User: The target is a HicA family toxin from a type II toxin-antitoxin system in Desulfosarcina: MLSTKWFSPTVKPVRRCRSETLSSSNCPLRSSMSVKRRDLVRYMEQHDFYLLREGANHAIYTNGTKIIPVKRHRQFDRITANELCKQAGIKPKF

The starting binder is a nanobody (VHH): QVQLVESGGGLVQAGGSLRLSCAASGYTDSISPMGWYRQAPGKERELVAGIAVRNGNAYYADSVKGRFTISRDNAKNTVYLQMNSLKPEDTAVYYCAAYDRRRRRWAYWGQGTQVTVSS

Here is the predicted structure of the unmutated complex.
Amino acid sequence: MLSTKWFSPTVKPVRRCRSETLSSSNCPLRSSMSVKRRDLVRYMEQHDFYLLREGANHAIYTNGTKIIPVKRHRQFDRITANELCKQAGIKPKF
Amino acid sequence: QVQLVESGGGLVQAGGSLRLSCAASGYTDSISPMGWYRQAPGKERELVAGIAVRNGNAYYADSVKGRFTISRDNAKNTVYLQMNSLKPEDTAVYYCAAYDRRRRRWAYWGQGTQVTVSS
């Protein structure tokens, strides 16, 4: 349980995330290294990508000029997701 | 609600040309792209060509590049596929299809039109 409570009477200390000297709920959330497939595909579709065809191991997306195979995993690590964005020519944001 | 009606199929000799038309009714602004799939006997359905409604950007399967041209008449909500230099391998049922961006799939399909290319 994280506490943000200050204690008076004279000083109200603030607890901070351990990545900066203190622990907080942000630190546990930062340990997530995965990107959900649906979020990656949604981002690609926001940039004019659409499903070209389904395969057993990949779904193939295109915007008319680029063709991007997306594995059928439920999740991707952030590095893989951002590399797919670069291949698609869109800003990596994961 | 979106209905797609194809026309223009038929029998043609190899080297010939056909123009397919697909009229859309009930069109909404979430539909993009529109395109053409084909299915030959014993084969999976494949996207042959697609056109983005907003910017006209076109996709072509490698097997038809340089021979087929997709175009759209925005005023009529009609998509055309000009098929030139036809080969017997192009023989298939051709389906007009529309991608629904809200549903994130090719959600609307015509009944199909037969294209037969004889040698």

Which part of the target is involved?

Expert: The site comprises helix residue Glu45, strand residues Tyr50, Leu51, Leu52, Tyr61, Thr62 and Ile67, and loop residues Asp48, Phe49, Asn63, Gly64 and Thr65. Numbering is sequential along each chain, with no antibody scheme. All structures and effects on binding come from a model's assessment of the predicted interface, not from measurement.

User: What does changing the binder's Tyr99 to Arg do?

Expert: The starting sequence, our working design, has no reliable placement on the target, so this CDR3 tyrosine has no assignable contacts. The variant ranks lower. Its placement is also uncertain, leaving the drop unexplained.

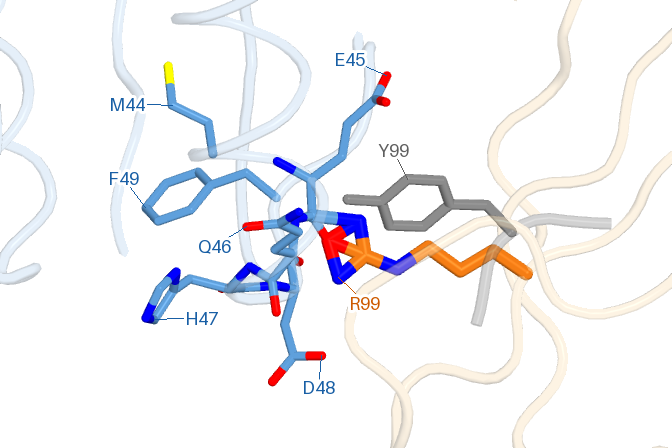
Tyr99 to Arg, with the old binder overlaid on the new pose, shows the old side chain in gray, the new in orange and target residues Met44 to Phe49 in blue. Each close-up shows one of several predicted models, with close polar atoms joined by dashes; only those that persist from model to model count as bonds in the text.

User: And the binder's Trp106 to Phe?

Expert: Trp106, also in CDR3, has no dependable contacts in the working design. The substitution is computed to be unfavorable. The smaller aromatic ring leaves the pose unresolved.

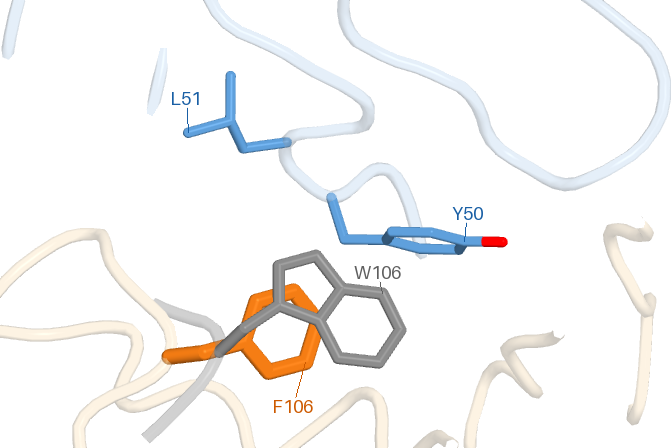
Trp106 to Phe is shown with target Tyr50 and Leu51.

User: What about pairing Tyr59 to His with Arg104 to Tyr?

Expert: These binder residues sit in CDR2 and CDR3 respectively, without established partners. The pair is inferior by the score. No clear pose emerges, and the two effects cannot be separated.

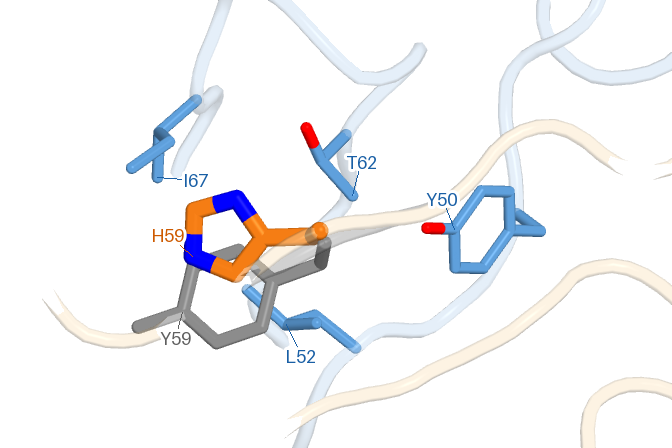
Tyr59 to His is overlaid near target Tyr50, Leu52, Thr62 and Ile67.

User: Suppose the binder's Tyr99 goes to His.

Expert: The tyrosine's partners are undefined, and this variant ranks lower. Histidine retains an aromatic ring, but there is no trustworthy interface in which to interpret it.

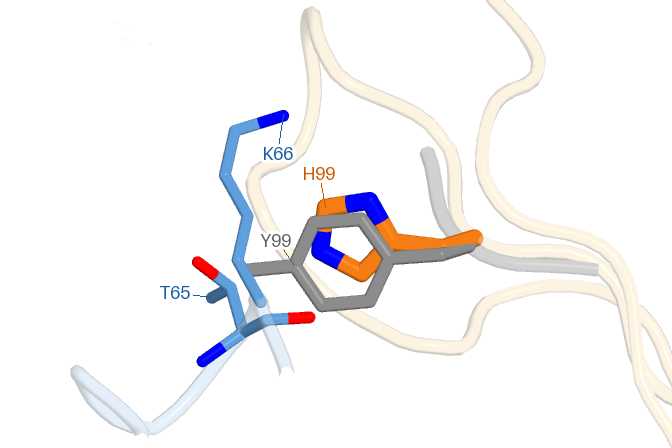
Tyr99 to His is overlaid beside target Thr65 and Lys66.

User: How does Trp106 to Ile fare?

Expert: This swaps a binder ring of uncertain contacts for a branched aliphatic side chain. It is inferior by the score, and the nanobody still has no settled position.

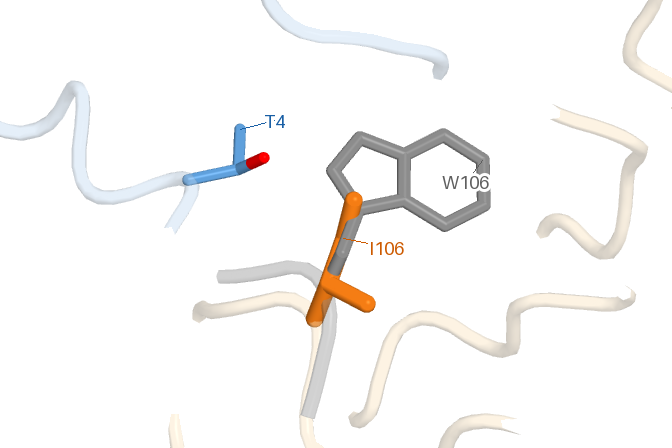
Trp106 to Ile is overlaid near target Thr4.

User: And Trp106 to Pro?

Expert: Replacing the same unplaced tryptophan with proline is computed to be unfavorable. Proline restricts the backbone, but no reliable contacts show whether that matters here. The starting sequence remains the working design.

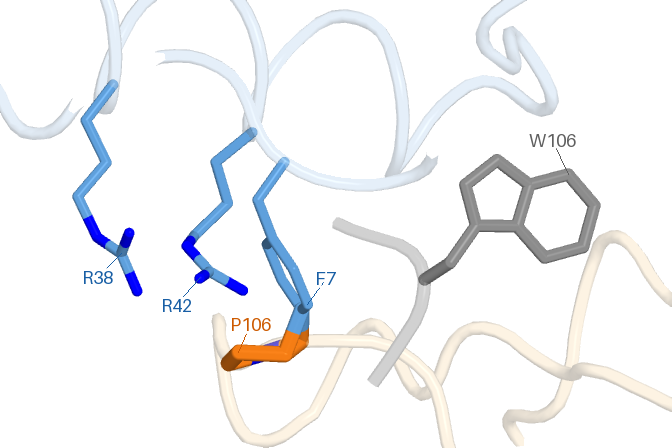
Trp106 to Pro is overlaid with target Phe7, Arg38 and Arg42.

User: What happens with the binder's Pro33 to Ala?

Expert: Pro33 lies in CDR1, with no definable contacts. The variant ranks far higher and becomes the working design. There is now a credible pose, with Ala33 resting against target Tyr50. Alanine restores a backbone NH and removes proline's ring constraint, which may let CDR1 fit against the tyrosine.

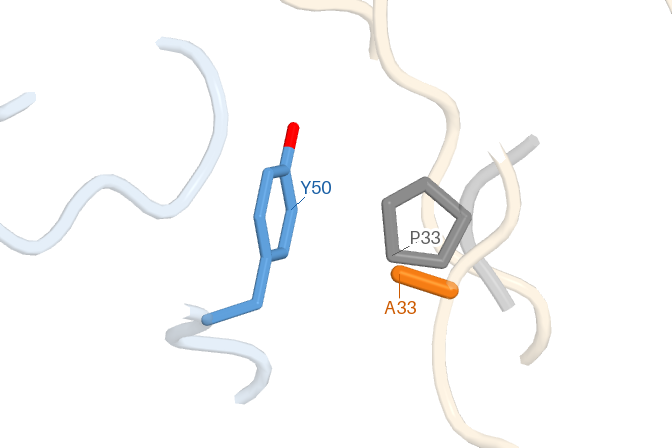
Pro33 to Ala is shown with target Tyr50.

User: What about the binder's Arg54 to Val?

Expert: In the working design, this CDR2 arginine lies against target Asp48 and forms a salt bridge with it. The variant is inferior by the score. Valine only grazes Asp48, and binder Asn57 loses its hydrogen bond to the backbone of target Asn63. A short, nonpolar side chain cannot pair with a carboxylate, which probably explains part of the cost.

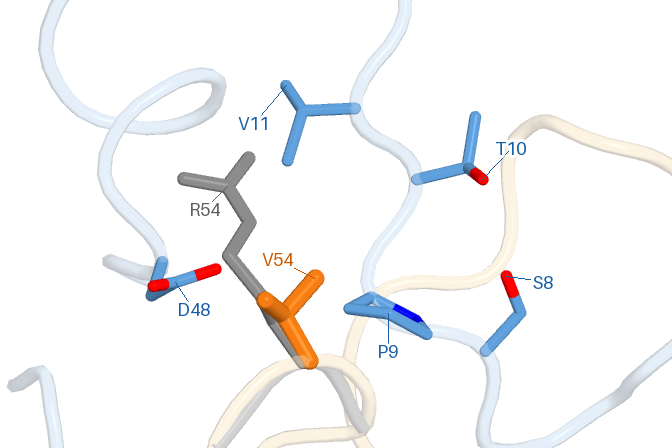
Arg54 to Val is overlaid with target Asp48 and Ser8 to Val11.

User: And its neighbor, Asn55 to Arg?

Expert: Binder Asn55 makes only glancing contact with target Asp48. The substitution is computed to be unfavorable. Arg55 packs against Asp48 and forms a salt bridge, but the pose shifts and binder Arg54 loses its packing there. The two arginines may be competing for one acidic partner.

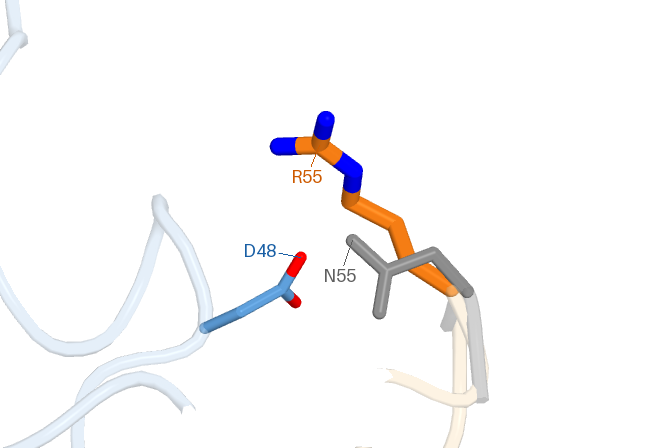
Asn55 to Arg is overlaid beside target Asp48.

User: How does the binder's Arg104 to Val compare?

Expert: Arg104 packs against target Arg38, Val41 and Glu45, while sitting near the like charge of target Arg42. The variant ranks far lower. Valine keeps only the Glu45 contact, and the hydrogen bond from binder Asn57 to the target's Asn63 backbone disappears. Valine branches close to the backbone, so it may distort CDR3 and disturb the wider interface.

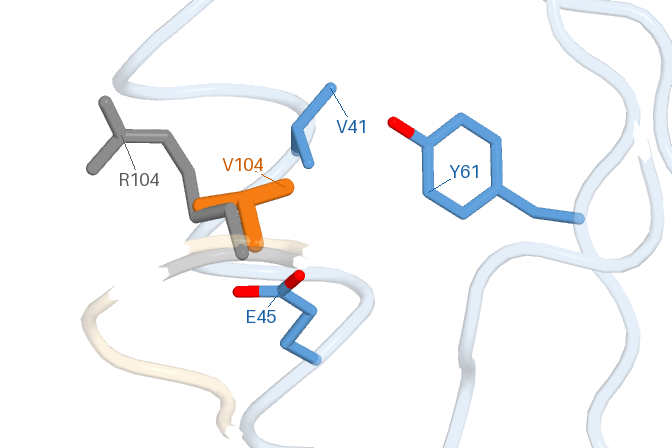
Arg104 to Val is overlaid with target Val41, Glu45 and Tyr61.

User: What if the binder takes Gly50 to Ser and Trp106 to Tyr together?

Expert: Gly50 in CDR2 just brushes target Tyr50. Trp106 packs against that same tyrosine and hydrogen bonds to the backbone of target Leu51. The pair is far inferior by the score. The pose becomes unreliable, and this variant alone cannot say which substitution is responsible.

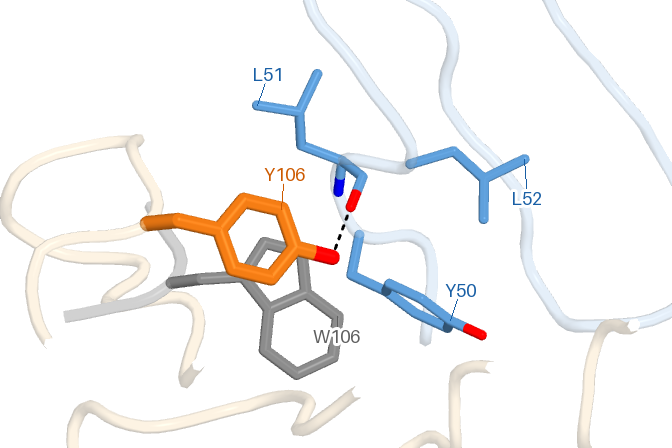
Trp106 to Tyr is shown with target Tyr50, Leu51 and Leu52.

User: And Trp106 to Tyr alone?

Expert: The binder keeps Gly50 and changes only the residue engaging target Tyr50 and Leu51. This ranks far lower, so the substitution suffices to unsettle the pose. Tryptophan probably offers both a broad packing surface and an indole NH positioned for the target backbone, a geometry tyrosine cannot reproduce. Phe, Ile and Pro also lack that combination, though their variants had no clear pose to lose.

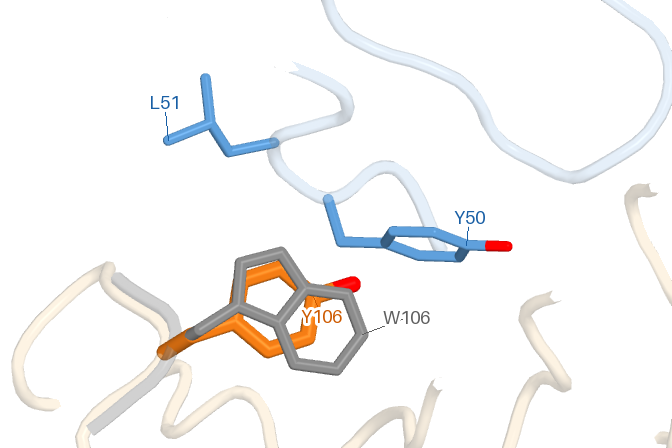
Trp106 to Tyr is laid onto the earlier design's pose beside target Tyr50 and Leu51.

User: What do Ala52 to Thr and Arg101 to Lys do together?

Expert: Binder Ala52 in CDR2 scarcely reaches target Asp48, while Arg101 in CDR3 lies against target Glu45. The variant is superior by the score, and both substitutions join Ala33 in the working design. Thr52 packs against target Tyr50, and Lys101 keeps a positive side chain against Glu45. Threonine's extra bulk may fill space beside the ring, but neither substitution is tested alone.

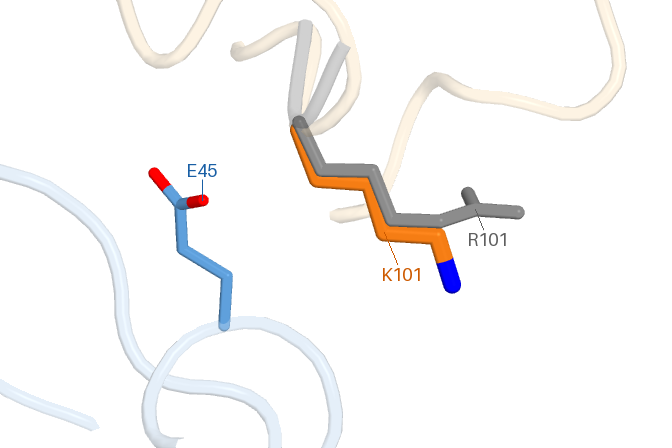
Arg101 to Lys is shown with target Glu45.

User: How about Tyr99 to Asn with Lys101 to Arg?

Expert: Binder Tyr99 now hydrogen bonds to target Glu45 and packs against Glu45, Tyr50 and Leu51, while Lys101 also contacts Glu45. The combination is computed to be strongly unfavorable, and no dependable pose remains. Arginine at 101 is compatible with an earlier pose, so suspicion falls on Asn99, which lacks tyrosine's reach and ring. That is an inference, since both change together.

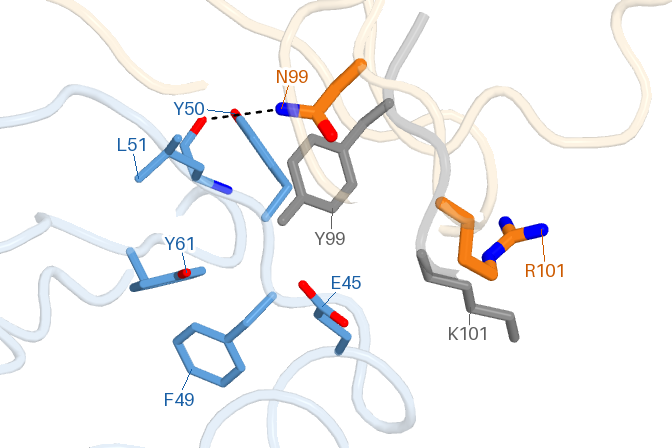
Tyr99 to Asn and Lys101 to Arg are shown with target Glu45, Phe49, Tyr50, Leu51 and Tyr61.

User: And Arg104 to Ile with Trp106 to Val?

Expert: Binder Arg104 rests against target Arg38 and Glu45, close to Arg42, and Trp106 engages target Tyr50 and the Leu51 backbone. The variant ranks far lower and cannot be placed with confidence. Valine has neither tryptophan's ring nor its side-chain donor, and isoleucine brings valine-like branching to position 104, so either could contribute.

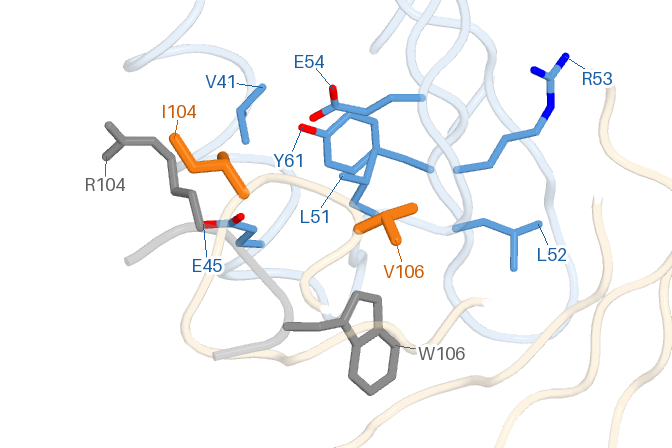
Arg104 to Ile and Trp106 to Val are shown with target residues including Val41, Glu45, Leu51 and Leu52.

User: What about Asn55 to His with Asn57 to Glu?

Expert: Both binder residues make marginal contacts from CDR2, Asn55 with target Asp48 and Asn57 with target Asn63, Gly64 and Thr65. The pair is inferior by the score. His55 gains a hydrogen bond to Asp48, while Glu57 skims Asn63 and Thr65. These contacts do not readily explain the decline.

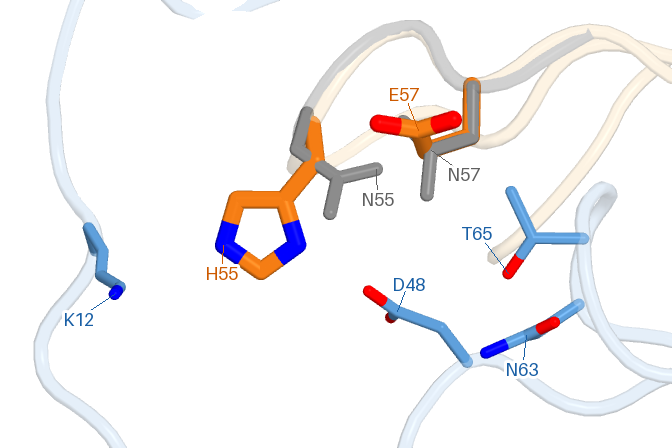
Asn55 to His and Asn57 to Glu are overlaid with target Lys12, Asp48, Asn63 and Thr65.

User: How does the binder's Arg104 to Gly fare?

Expert: The arginine lies against target Arg38 and Glu45, with the positive charge of Arg42 nearby. The variant ranks higher and becomes the working design. Gly104 has only faint contact with Glu45. Relief of charge repulsion may help, but valine also removes the charge and ranks far lower. Glycine's small size or backbone freedom is therefore likely to matter as well.

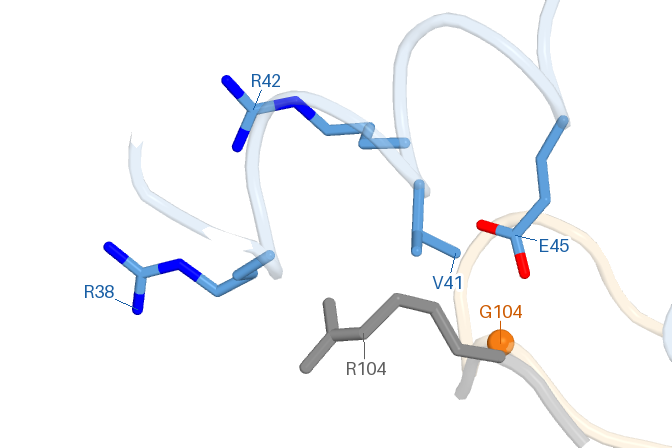
Arg104 to Gly is shown with target Arg38, Val41, Arg42 and Glu45.

User: Which design ranks highest overall?

Expert: It carries Pro33 to Ala, Ala52 to Thr, Arg101 to Lys and Arg104 to Gly: QVQLVESGGGLVQAGGSLRLSCAASGYTDSISAMGWYRQAPGKERELVAGITVRNGNAYYADSVKGRFTISRDNAKNTVYLQMNSLKPEDTAVYYCAAYDKRRGRWAYWGQGTQVTVSS

It is far superior to the start by the score, and its interface is predicted with confidence.

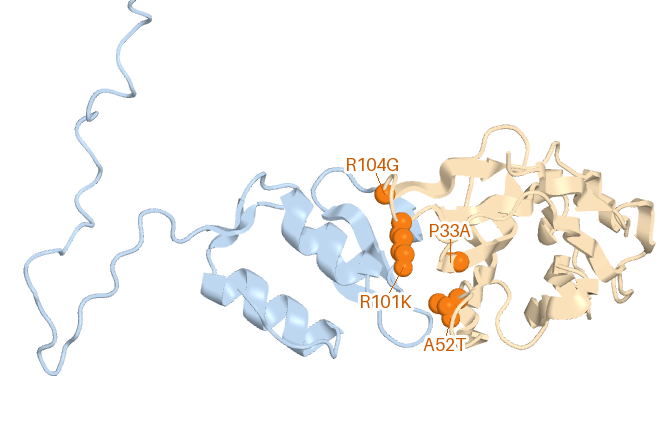
The final complex shows the target in pale blue and the binder in pale orange, with side chains that differ from the start as orange spheres.

User: What does this target want from a binder?

Expert: The predictions favor surrounding target Tyr50 with both small and aromatic side chains: binder Ala33 and Thr52, together with Tyr99 and Trp106. The two aromatics also supply hydrogen bonds, Tyr99 to target Glu45 and Trp106 to the Leu51 backbone. Alongside them, the binder's framework Leu47 and CDR2 Tyr59 cover target Leu52, with Tyr59 also reaching Thr62.

For the target's acidic residues, the predictions favor positive partners, with binder Arg54 forming a salt bridge to Asp48 and Lys101 lying against Glu45. At binder position 104, near the target's arginines, they prefer glycine.

They disfavor proline at binder position 33, valine at 54 or 104, a second arginine at 55, and the tested replacements of Tyr99 and Trp106. An added salt bridge or hydrogen bond does not by itself improve predicted binding, so judge each by what happens to the rest of the interface.